Researcher: The starting design is an antibody Fv against a DUF3617 family protein from Duganella.

Target: MFIKRLMFASLIVSPMLVSAATVQCPAFIPASAIQLSDTQAGWVPYVASPLYLHAAAPMSGPPEMKGDLADFKESRSKKEWSYTYALEGTFPQGKWLQCTYGERNQVTLSRRLPDDTQECKFTYRKGAKAGQHDITTLCR

Starting design: VH: EVTLKESGPALVKPTQTLTLTCTFSGFSLKFPYEGVGWIRQPPGKALEWLANIYSSKRKYYNPSLKNRLTISKDTSKNQVVLTMTNMDPVDTATYYCARIVFFFPDVWGQGTMVTVSS VL: DIQMTQSPSSLSASVGDRVTITCLASEDLEIFLAWYQQKPGKAPKLLIYALDDLESGVPSRFSGSGSGTDYTLTISSLQPEDFATYYCQQALTVPYTFGGGTKVEIK

Here is the predicted structure of the unmutated complex.
């Protein structure tokens, strides 16, 4: 009689699979991953620190197209704030996630999202370093 | 390298409309967390926040100014414009524009003094 | 509206002193608080944002702290260039109100 209710425990896994499919911005770019190319002879390059995640947003197209999106909903709570973007329809050059690093937006990392993505929500918390944010990305 | 500069009239008569322009460089209002705000300071008094405009269509106004304020932007010129109607001698102040990063003005213009008198 | 009550309104201190300025908010601001320095005839300068984050280029003698409704700007060792008026600001809800200011005079 109660076996049917124990079998419904497997339904909990489905929401976790949806969350696991969402791509997250890396929390930082390690200093060792930053290389200066074409340095002049006699000069020794050195990258002293990592770059920490500062912001995230969806884009229309790859980063060189500069397809910044202007329409989103903002919400604030005591410890968090969020931006929610509607991404309905077809984007001719794809829907992209852009992750921005450094207090002065020094570097971005970008990745293409599934073309059927309808919405992305970016929830921010204050990180450990000045200007650093912990950002949870939820796209559906 | 981020700079902002206020421009507009130094003297305005009561009831006239004030128009102030903020011209900025070193950023272009492309990130959703970037904005420009206006803050004023009457001589010898505290700062008073007026309005923010963001790279998005988001605009925020001080409610005490009862729709006297309009903020707009022209990103192709790197400009933000504040319009304030029905000026009164109590509105005499230094007016500042500033870059907003997320919530806070981080780089301020030098300010422009606006005197409202007959 | 969130009221920001700043104290003291003025203070005098010697070079090397630890100076503490208090901002009392009418509600819990969490991280939505900043501190500014303003010298006579100059624009305000951001010192501390997001409660306790030090703005780039600001000396480490400045620090921010607080919880609930009580917020503090501390100057650990006052320097001659720290003569200024200091303002807190909340950015939790519109209007984004400033405190009344604290004038710091070096004696």
């Amino acid at each position: 009689m109660f076996i049917k209710r124990l079998m419904f425990a497997s339904l909990i896994v489905s929401p976790m699979l949806v969350s696991a499919a969402t791509v997250q911005c890396p929390a930082f770019i390690p200093a060792s991953a930053i290389q200066l190319s074409d340095t002049q002879a006699g000069w020794v390059p050195y990258v002293a620190s990592p770059l920490y995640l500062h912001a995230a947003a969806p884009m229309s197209g790859p980063p060189e197209m500069k397809g910044d999106l202007a329409d989103f909903k903002e919400s604030r709570s005591k410890k968090e704030w969020s931006y929610t973007y509607a991404l309905e329809g077809t984007f001719p050059q794809g829907k992209w996630l852009q992750c921005t690093y450094g207090e002065r937006n020094q570097v971005t990392l970008s990745r293409r999202l599934p073309d059927d993505t309808q919405e992305c929500k970016f929830t921010y918390r204050k990180g450990a370093k000045a200007g650093q944010h912990d950002i949870t990305t939820l796209c559906r | 390298e981020v700079t902002l500069k206020e421009s507009g009239p130094a003297l305005v008569k009561p009831t006239q409309t004030l128009t102030l322009t903020c011209t900025f460089s070193g950023f272009s209002l492309k990130f959703p967390y970037e904005g420009v705000g206006w803050i004023r300071q009457p001589p010898g008094k505290a700062l008073e926040w007026l309005a923010n405009i963001y790279s998005s269509k988001r605009k925020y106004y001080n409610p005490s100014l009862k729709n006297r304020l309009t903020i707009s932007k022209d990103t192709s010129k790197n400009q933000v414009v504040l319009t304030m109607t029905n000026m009164d001698p109590v509105d005499t102040a230094t007016y500042y524009c500033a870059r907003i990063v997320f919530f806070f003005p981080d780089v301020w213009g030098q300010g422009t003094m606006v005197t409202v008198s007959s | 509206d969130i009221q920001m009550t700043q104290s003291p309104s003025s203070l005098s201190a010697s070079v090397g002193d630890r100076v503490t300025i208090t901002c009392l908010a009418s509600e819990d601001l969490e991280i939505f608080l900043a501190w500014y320095q303003q010298k006579p005839g100059k624009a305000p300068k951001l010192l501390i944002y997001a409660l306790d984050d030090l703005e780039s280029g600001v000396p480490s003698r400045f620090s921010g702290s607080g919880s609930g409704t009580d917020y503090t700007l501390t100057i650990s060792s006052l320097q001659p260039e720290d003569f200024a008026t200091y303002y807190c600001q909340q950015a939790l809800t519109v209007p984004y109100t400033f405190g009344g200011g604290t004038k710091v005079e070096i004696k």

Numbering runs sequentially along each chain. How does the antibody sit?

Modeller: The structures and binding outcomes here are all computed, not measured. The antibody lies across the target's strands and adjoining loops. Heavy Phe102 rests against target His54, Trp81, Tyr124 and His133, and heavy Phe103 against target Arg76 and Trp81. Heavy Pro32, Ser56 and Arg58 gather around target Phe72, while light Asp52 and Asp53 form salt bridges with target Lys126.

Researcher: What is the verdict on glycine in place of heavy Lys57, with aspartate in place of light Tyr96?

Modeller: Predicted to be detrimental. Neither lysine nor glycine steadily touches the target, and the aspartate loses the tyrosine's glancing contact with target Arg76. Elsewhere, light Ala50 gains a backbone hydrogen bond to target Lys126, but heavy Arg58 loses its salt bridge with target Glu74, which may be the greater cost. The starting design remains the incumbent, the best so far and the basis for the next candidate.

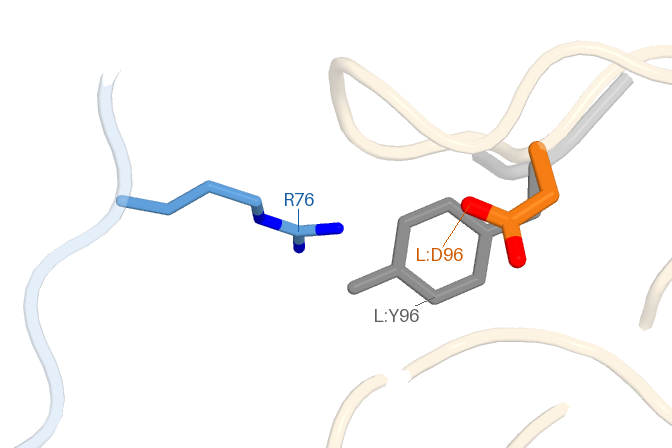
Aspartate in place of light Tyr96, with the old side chain gray, the new one orange and target Arg76 blue. Only one of the repeated predictions is pictured each time, with dashes for its possible hydrogen bonds; a bond that most other predictions lack is treated as absent in the text.

Researcher: Does lysine in place of heavy Phe103 make the binder stickier?

Modeller: No, far less sticky in the prediction. The phenylalanine lies against target Arg76 and Trp81, whereas the lysine candidate cannot be placed reliably. Losing a flat ring and bringing a positive charge near arginine probably both hurt.

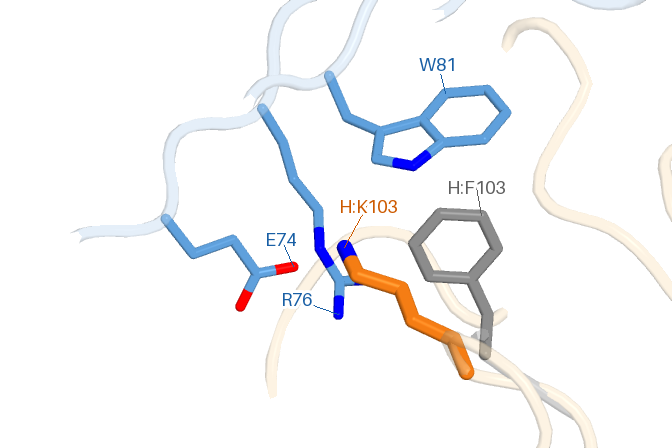
Lysine in place of heavy Phe103, overlaid on the incumbent's pose beside target Glu74, Arg76 and Trp81.

Researcher: Does leucine in place of heavy Phe31 favour binding or disfavour it?

Modeller: Neither, the prediction suggests, so the incumbent stays. Phenylalanine only brushes target Gln98 and Asn105, and leucine only brushes target Asp68 and Asn105. There seems little contact to lose.

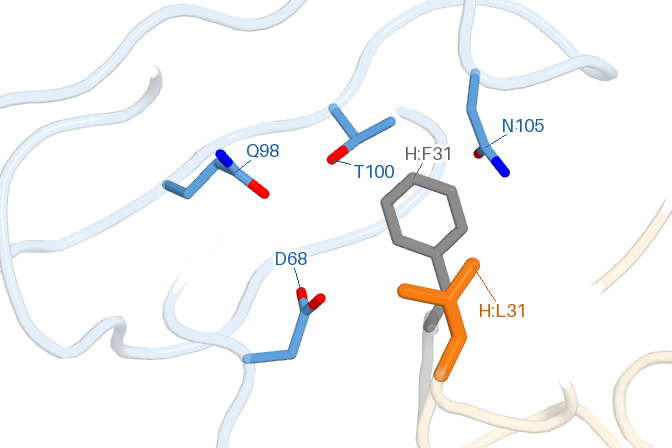
Leucine in place of heavy Phe31, near target Asp68, Gln98, Thr100 and Asn105.

Researcher: Does tyrosine in place of heavy Phe102, with lysine in place of light Asp53, leave binding intact?

Modeller: No, predicted binding is severely impaired, and no dependable pose emerges. Tyrosine adds a hydroxyl among the target rings surrounding heavy Phe102, while lysine puts a like charge where a salt bridge holds target Lys126. Either could be responsible.

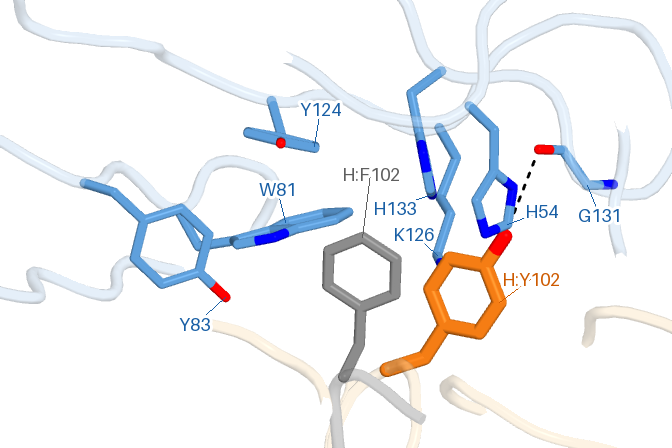
Tyrosine in place of heavy Phe102, among target His54, Trp81, Tyr83, Tyr124 and His133.

Researcher: Your verdict on arginine in place of light Asp53, with threonine in place of light Leu92?

Modeller: Strongly detrimental, as modelled. The aspartate pairs with target Lys126 and touches target Ala130, while the leucine merely grazes target Arg76. Charge reversal is the likelier cause, but the changes come together and the new contacts are uncertain.

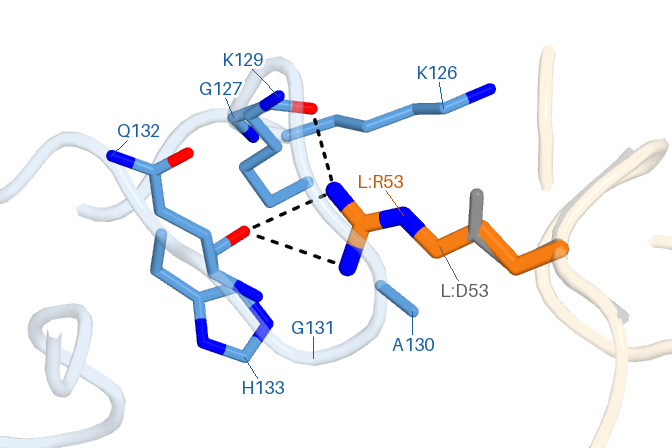
Arginine in place of light Asp53, near target Lys126, Lys129, Ala130 and Gly131.

Researcher: Is the binder stickier with glutamine in place of heavy Pro32 and isoleucine in place of light Tyr96?

Modeller: No, it is expected to be much less sticky, and its placement is unresolved. The proline sits against target Phe72, and the tyrosine skims target Arg76. A polar amide may suit the proline's aromatic surroundings poorly, though the isoleucine could contribute.

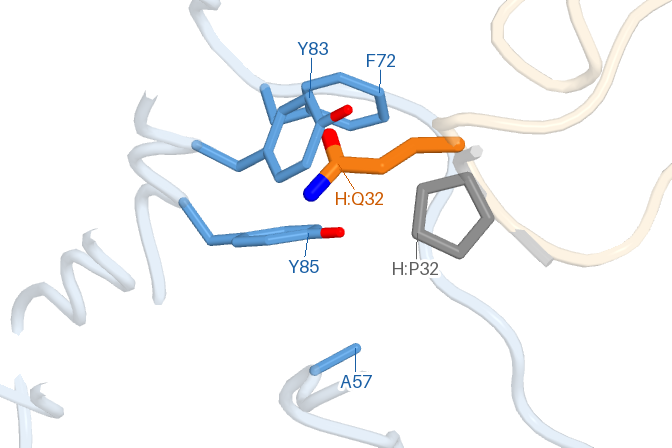
Glutamine in place of heavy Pro32, overlaid on the incumbent's pose near target Ala57, Phe72, Tyr83 and Tyr85.

Researcher: Does leucine in place of heavy Phe102 favour binding or disfavour it?

Modeller: It heavily disfavours predicted binding. The phenylalanine nestles among four target rings, and with leucine there is no trustworthy pose. Since this change comes alone, hydrophobicity appears insufficient here: the site probably needs the ring's reach and flat face.

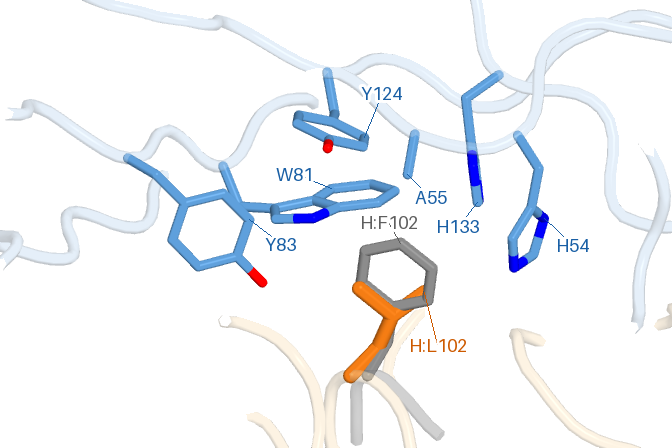
Leucine in place of heavy Phe102, among target His54, Trp81, Tyr124 and His133.

Researcher: Does binding stay intact with asparagine in place of heavy Ser56 and proline in place of light Leu92?

Modeller: No, it is computed to weaken. The serine lies against target Phe72, and the leucine hardly reaches target Arg76. Asparagine might crowd the first site, or proline might distort its loop, but the new pose is too uncertain to say.

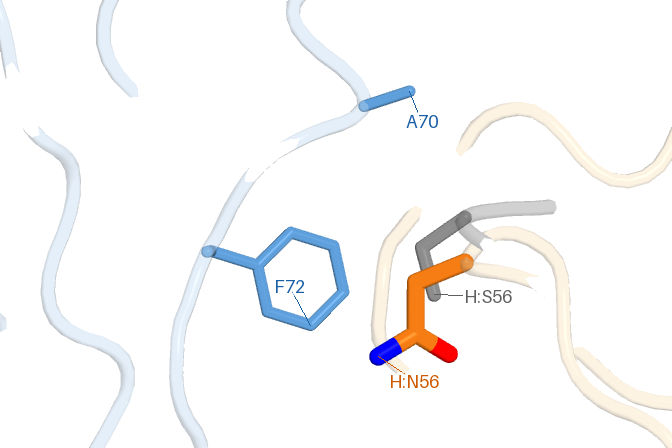
Asparagine in place of heavy Ser56, beside target Ala70 and Phe72.

Researcher: What is the verdict on tyrosine in place of heavy Phe31, with glutamate in place of light Phe32?

Modeller: Very detrimental in the prediction, with no settled pose. Heavy Phe31 makes only marginal contact, but light Phe32 leans on target Arg76. Although glutamate could in principle pair with arginine, losing the ring's broad contact may cost more. This pair does not isolate either change.

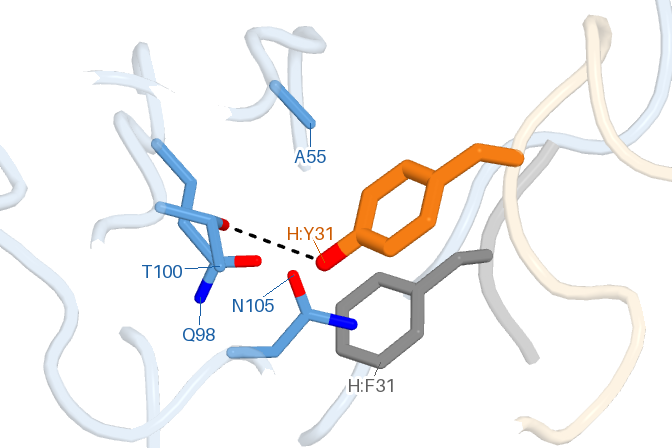
Tyrosine in place of heavy Phe31, near target Ala55, Gln98, Thr100 and Asn105.

Researcher: Do valines in place of light Ile31 and light Tyr96 make it stickier?

Modeller: No, far less sticky, as modelled. The isoleucine fits against target Trp81 and Lys126, and the tyrosine just reaches target Arg76. Both replacements are smaller and may leave gaps, though there is no reliable pose to confirm that.

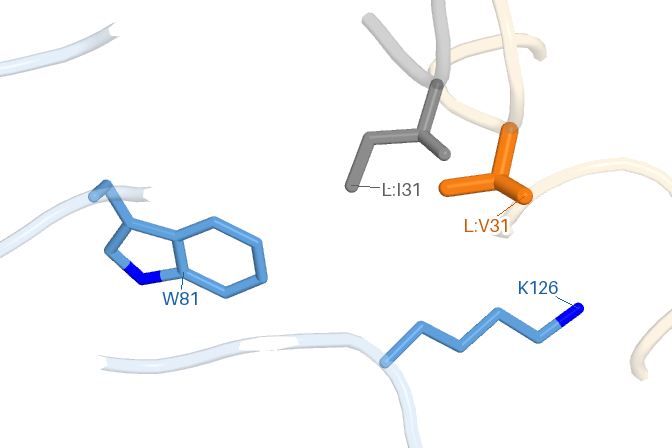
Valine in place of light Ile31, beside target Trp81 and Lys126.

Researcher: Is binding favoured or disfavoured by phenylalanine in place of heavy Tyr60?

Modeller: Neither, it seems from the prediction, and the change is not kept. Removing the hydroxyl removes a hydrogen bond to target Glu74, leaving a faint contact. That bond appears dispensable, perhaps because heavy Arg58 also engages the glutamate.

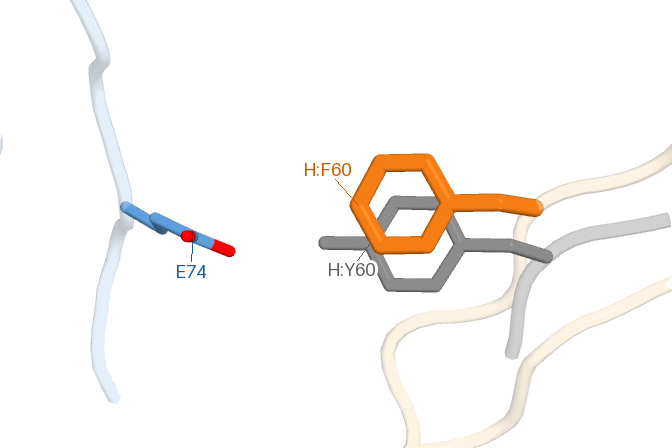
Phenylalanine in place of heavy Tyr60, beside target Glu74.

Researcher: Does glutamate in place of heavy Pro32, with arginine in place of heavy Tyr33, leave binding intact?

Modeller: No, it greatly impairs predicted binding. The proline touches target Phe72, while the tyrosine covers target Ala55 and hydrogen-bonds to target Asn105. The new contacts are unresolved, but burying two charges on this largely nonpolar patch is plausibly expensive.

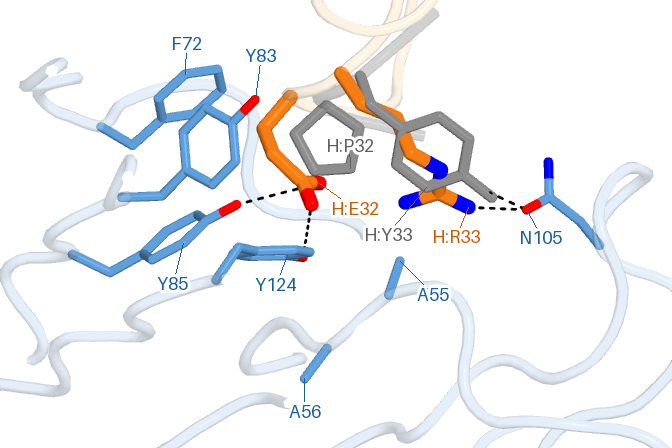
Glutamate in place of heavy Pro32 and arginine in place of heavy Tyr33, near target Ala55, Phe72, Tyr83 and Asn105.

Researcher: And the verdict on histidine in place of heavy Tyr60, with threonine in place of light Asp53?

Modeller: Detrimental by computation, so the starting design is still the incumbent. The original residues bond to target Glu74 and Lys126 respectively, and the candidate's pose is doubtful. Threonine cannot form the salt bridge, which may explain the decline, though histidine need not be as harmless as phenylalanine.

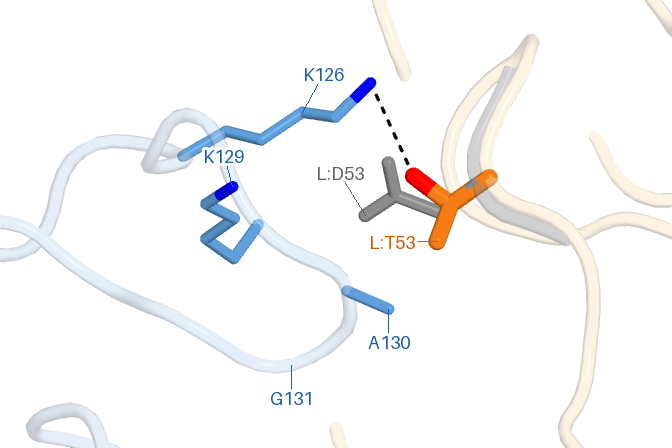
Threonine in place of light Asp53, near target Lys126, Lys129, Ala130 and Gly131.

Researcher: Does phenylalanine in place of heavy Pro32 make the binder stickier?

Modeller: Yes, it is predicted to be far stickier, and this becomes the incumbent. Where proline rests only on target Phe72, phenylalanine also reaches target Ala55, Ala57 and Tyr83, apparently filling an underused hydrophobic hollow. Elsewhere, heavy Lys30 gains a salt bridge with target Asp68, heavy Tyr33 settles against target Asn105, and heavy Lys57 meets target Asp71. Heavy Phe102 does lose its packing against target Trp81.

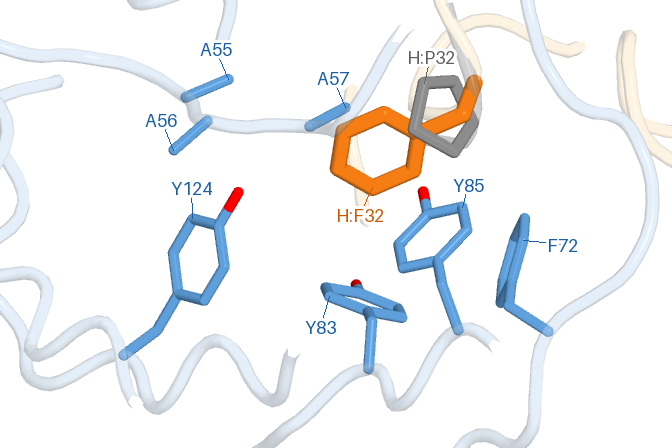
Phenylalanine in place of heavy Pro32, among target Ala55, Ala57, Phe72 and Tyr83.

Researcher: Does tyrosine in place of heavy Phe31, with phenylalanine in place of heavy Tyr33, favour binding or disfavour it?

Modeller: It favours predicted binding over the new incumbent, and both changes are kept. Heavy position 31 lies against target Asn105 before and after. Heavy position 33 retains its contacts with target His54, Ala55 and Asn105 but loses its hydrogen bond to that asparagine. These contacts do not explain the gain, and neither change can take sole credit.

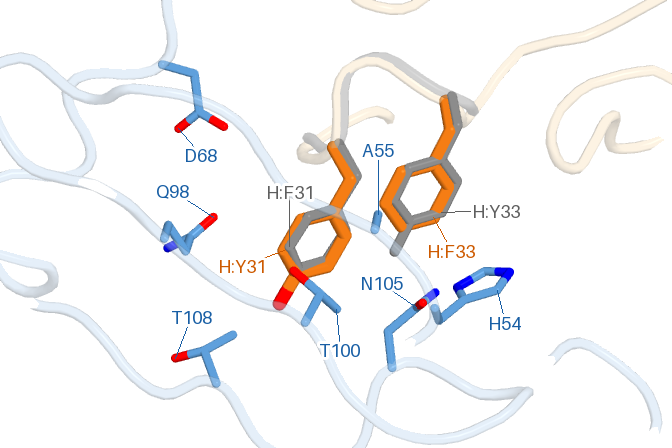
Tyrosine in place of heavy Phe31 and phenylalanine in place of heavy Tyr33, near target His54, Ala55, Gln98 and Asn105.

Researcher: Which design comes out best overall?

Modeller: The one carrying heavy Tyr31, Phe32 and Phe33, with the light chain unchanged. Its interface is confidently modelled, and its predicted binding is far better than the starting design's.

Final design: VH: EVTLKESGPALVKPTQTLTLTCTFSGFSLKYFFEGVGWIRQPPGKALEWLANIYSSKRKYYNPSLKNRLTISKDTSKNQVVLTMTNMDPVDTATYYCARIVFFFPDVWGQGTMVTVSS VL: DIQMTQSPSSLSASVGDRVTITCLASEDLEIFLAWYQQKPGKAPKLLIYALDDLESGVPSRFSGSGSGTDYTLTISSLQPEDFATYYCQQALTVPYTFGGGTKVEIK

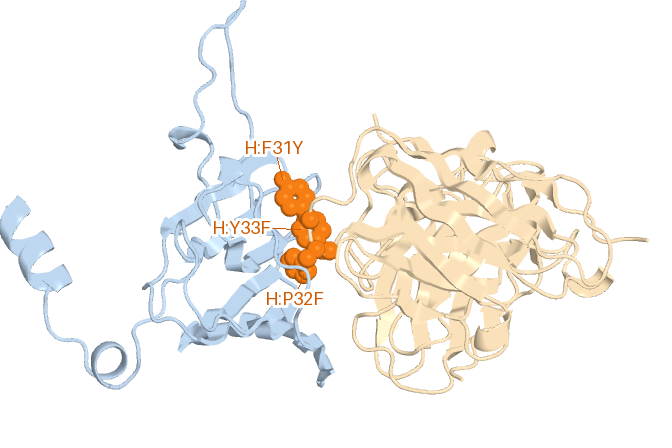
The whole final complex, with the target pale blue, the binder pale orange and side chains that differ from the start as orange spheres.

Researcher: So what does this target want from a binder?

Modeller: The predictions favour aromatic rings across its strands. The clearest cases are phenylalanines at heavy 32, against target Ala55, Ala57, Phe72 and Tyr83; at heavy 102, among the target's histidines and tyrosines; and at heavy 103, against target Arg76 and Trp81. Heavy Tyr31 and Phe33 help as a pair, while the hydroxyl of heavy Tyr60 looks optional.

Paired changes suggest, less firmly, keeping light Asp53 opposite target Lys126, light Ile31 against target Trp81 and light Phe32 against target Arg76. The predictions argue against leucine at heavy 102 and lysine at heavy 103 and, more tentatively, against a positive charge at light 53, a polar side chain at heavy 32, or charges at heavy 32 and 33.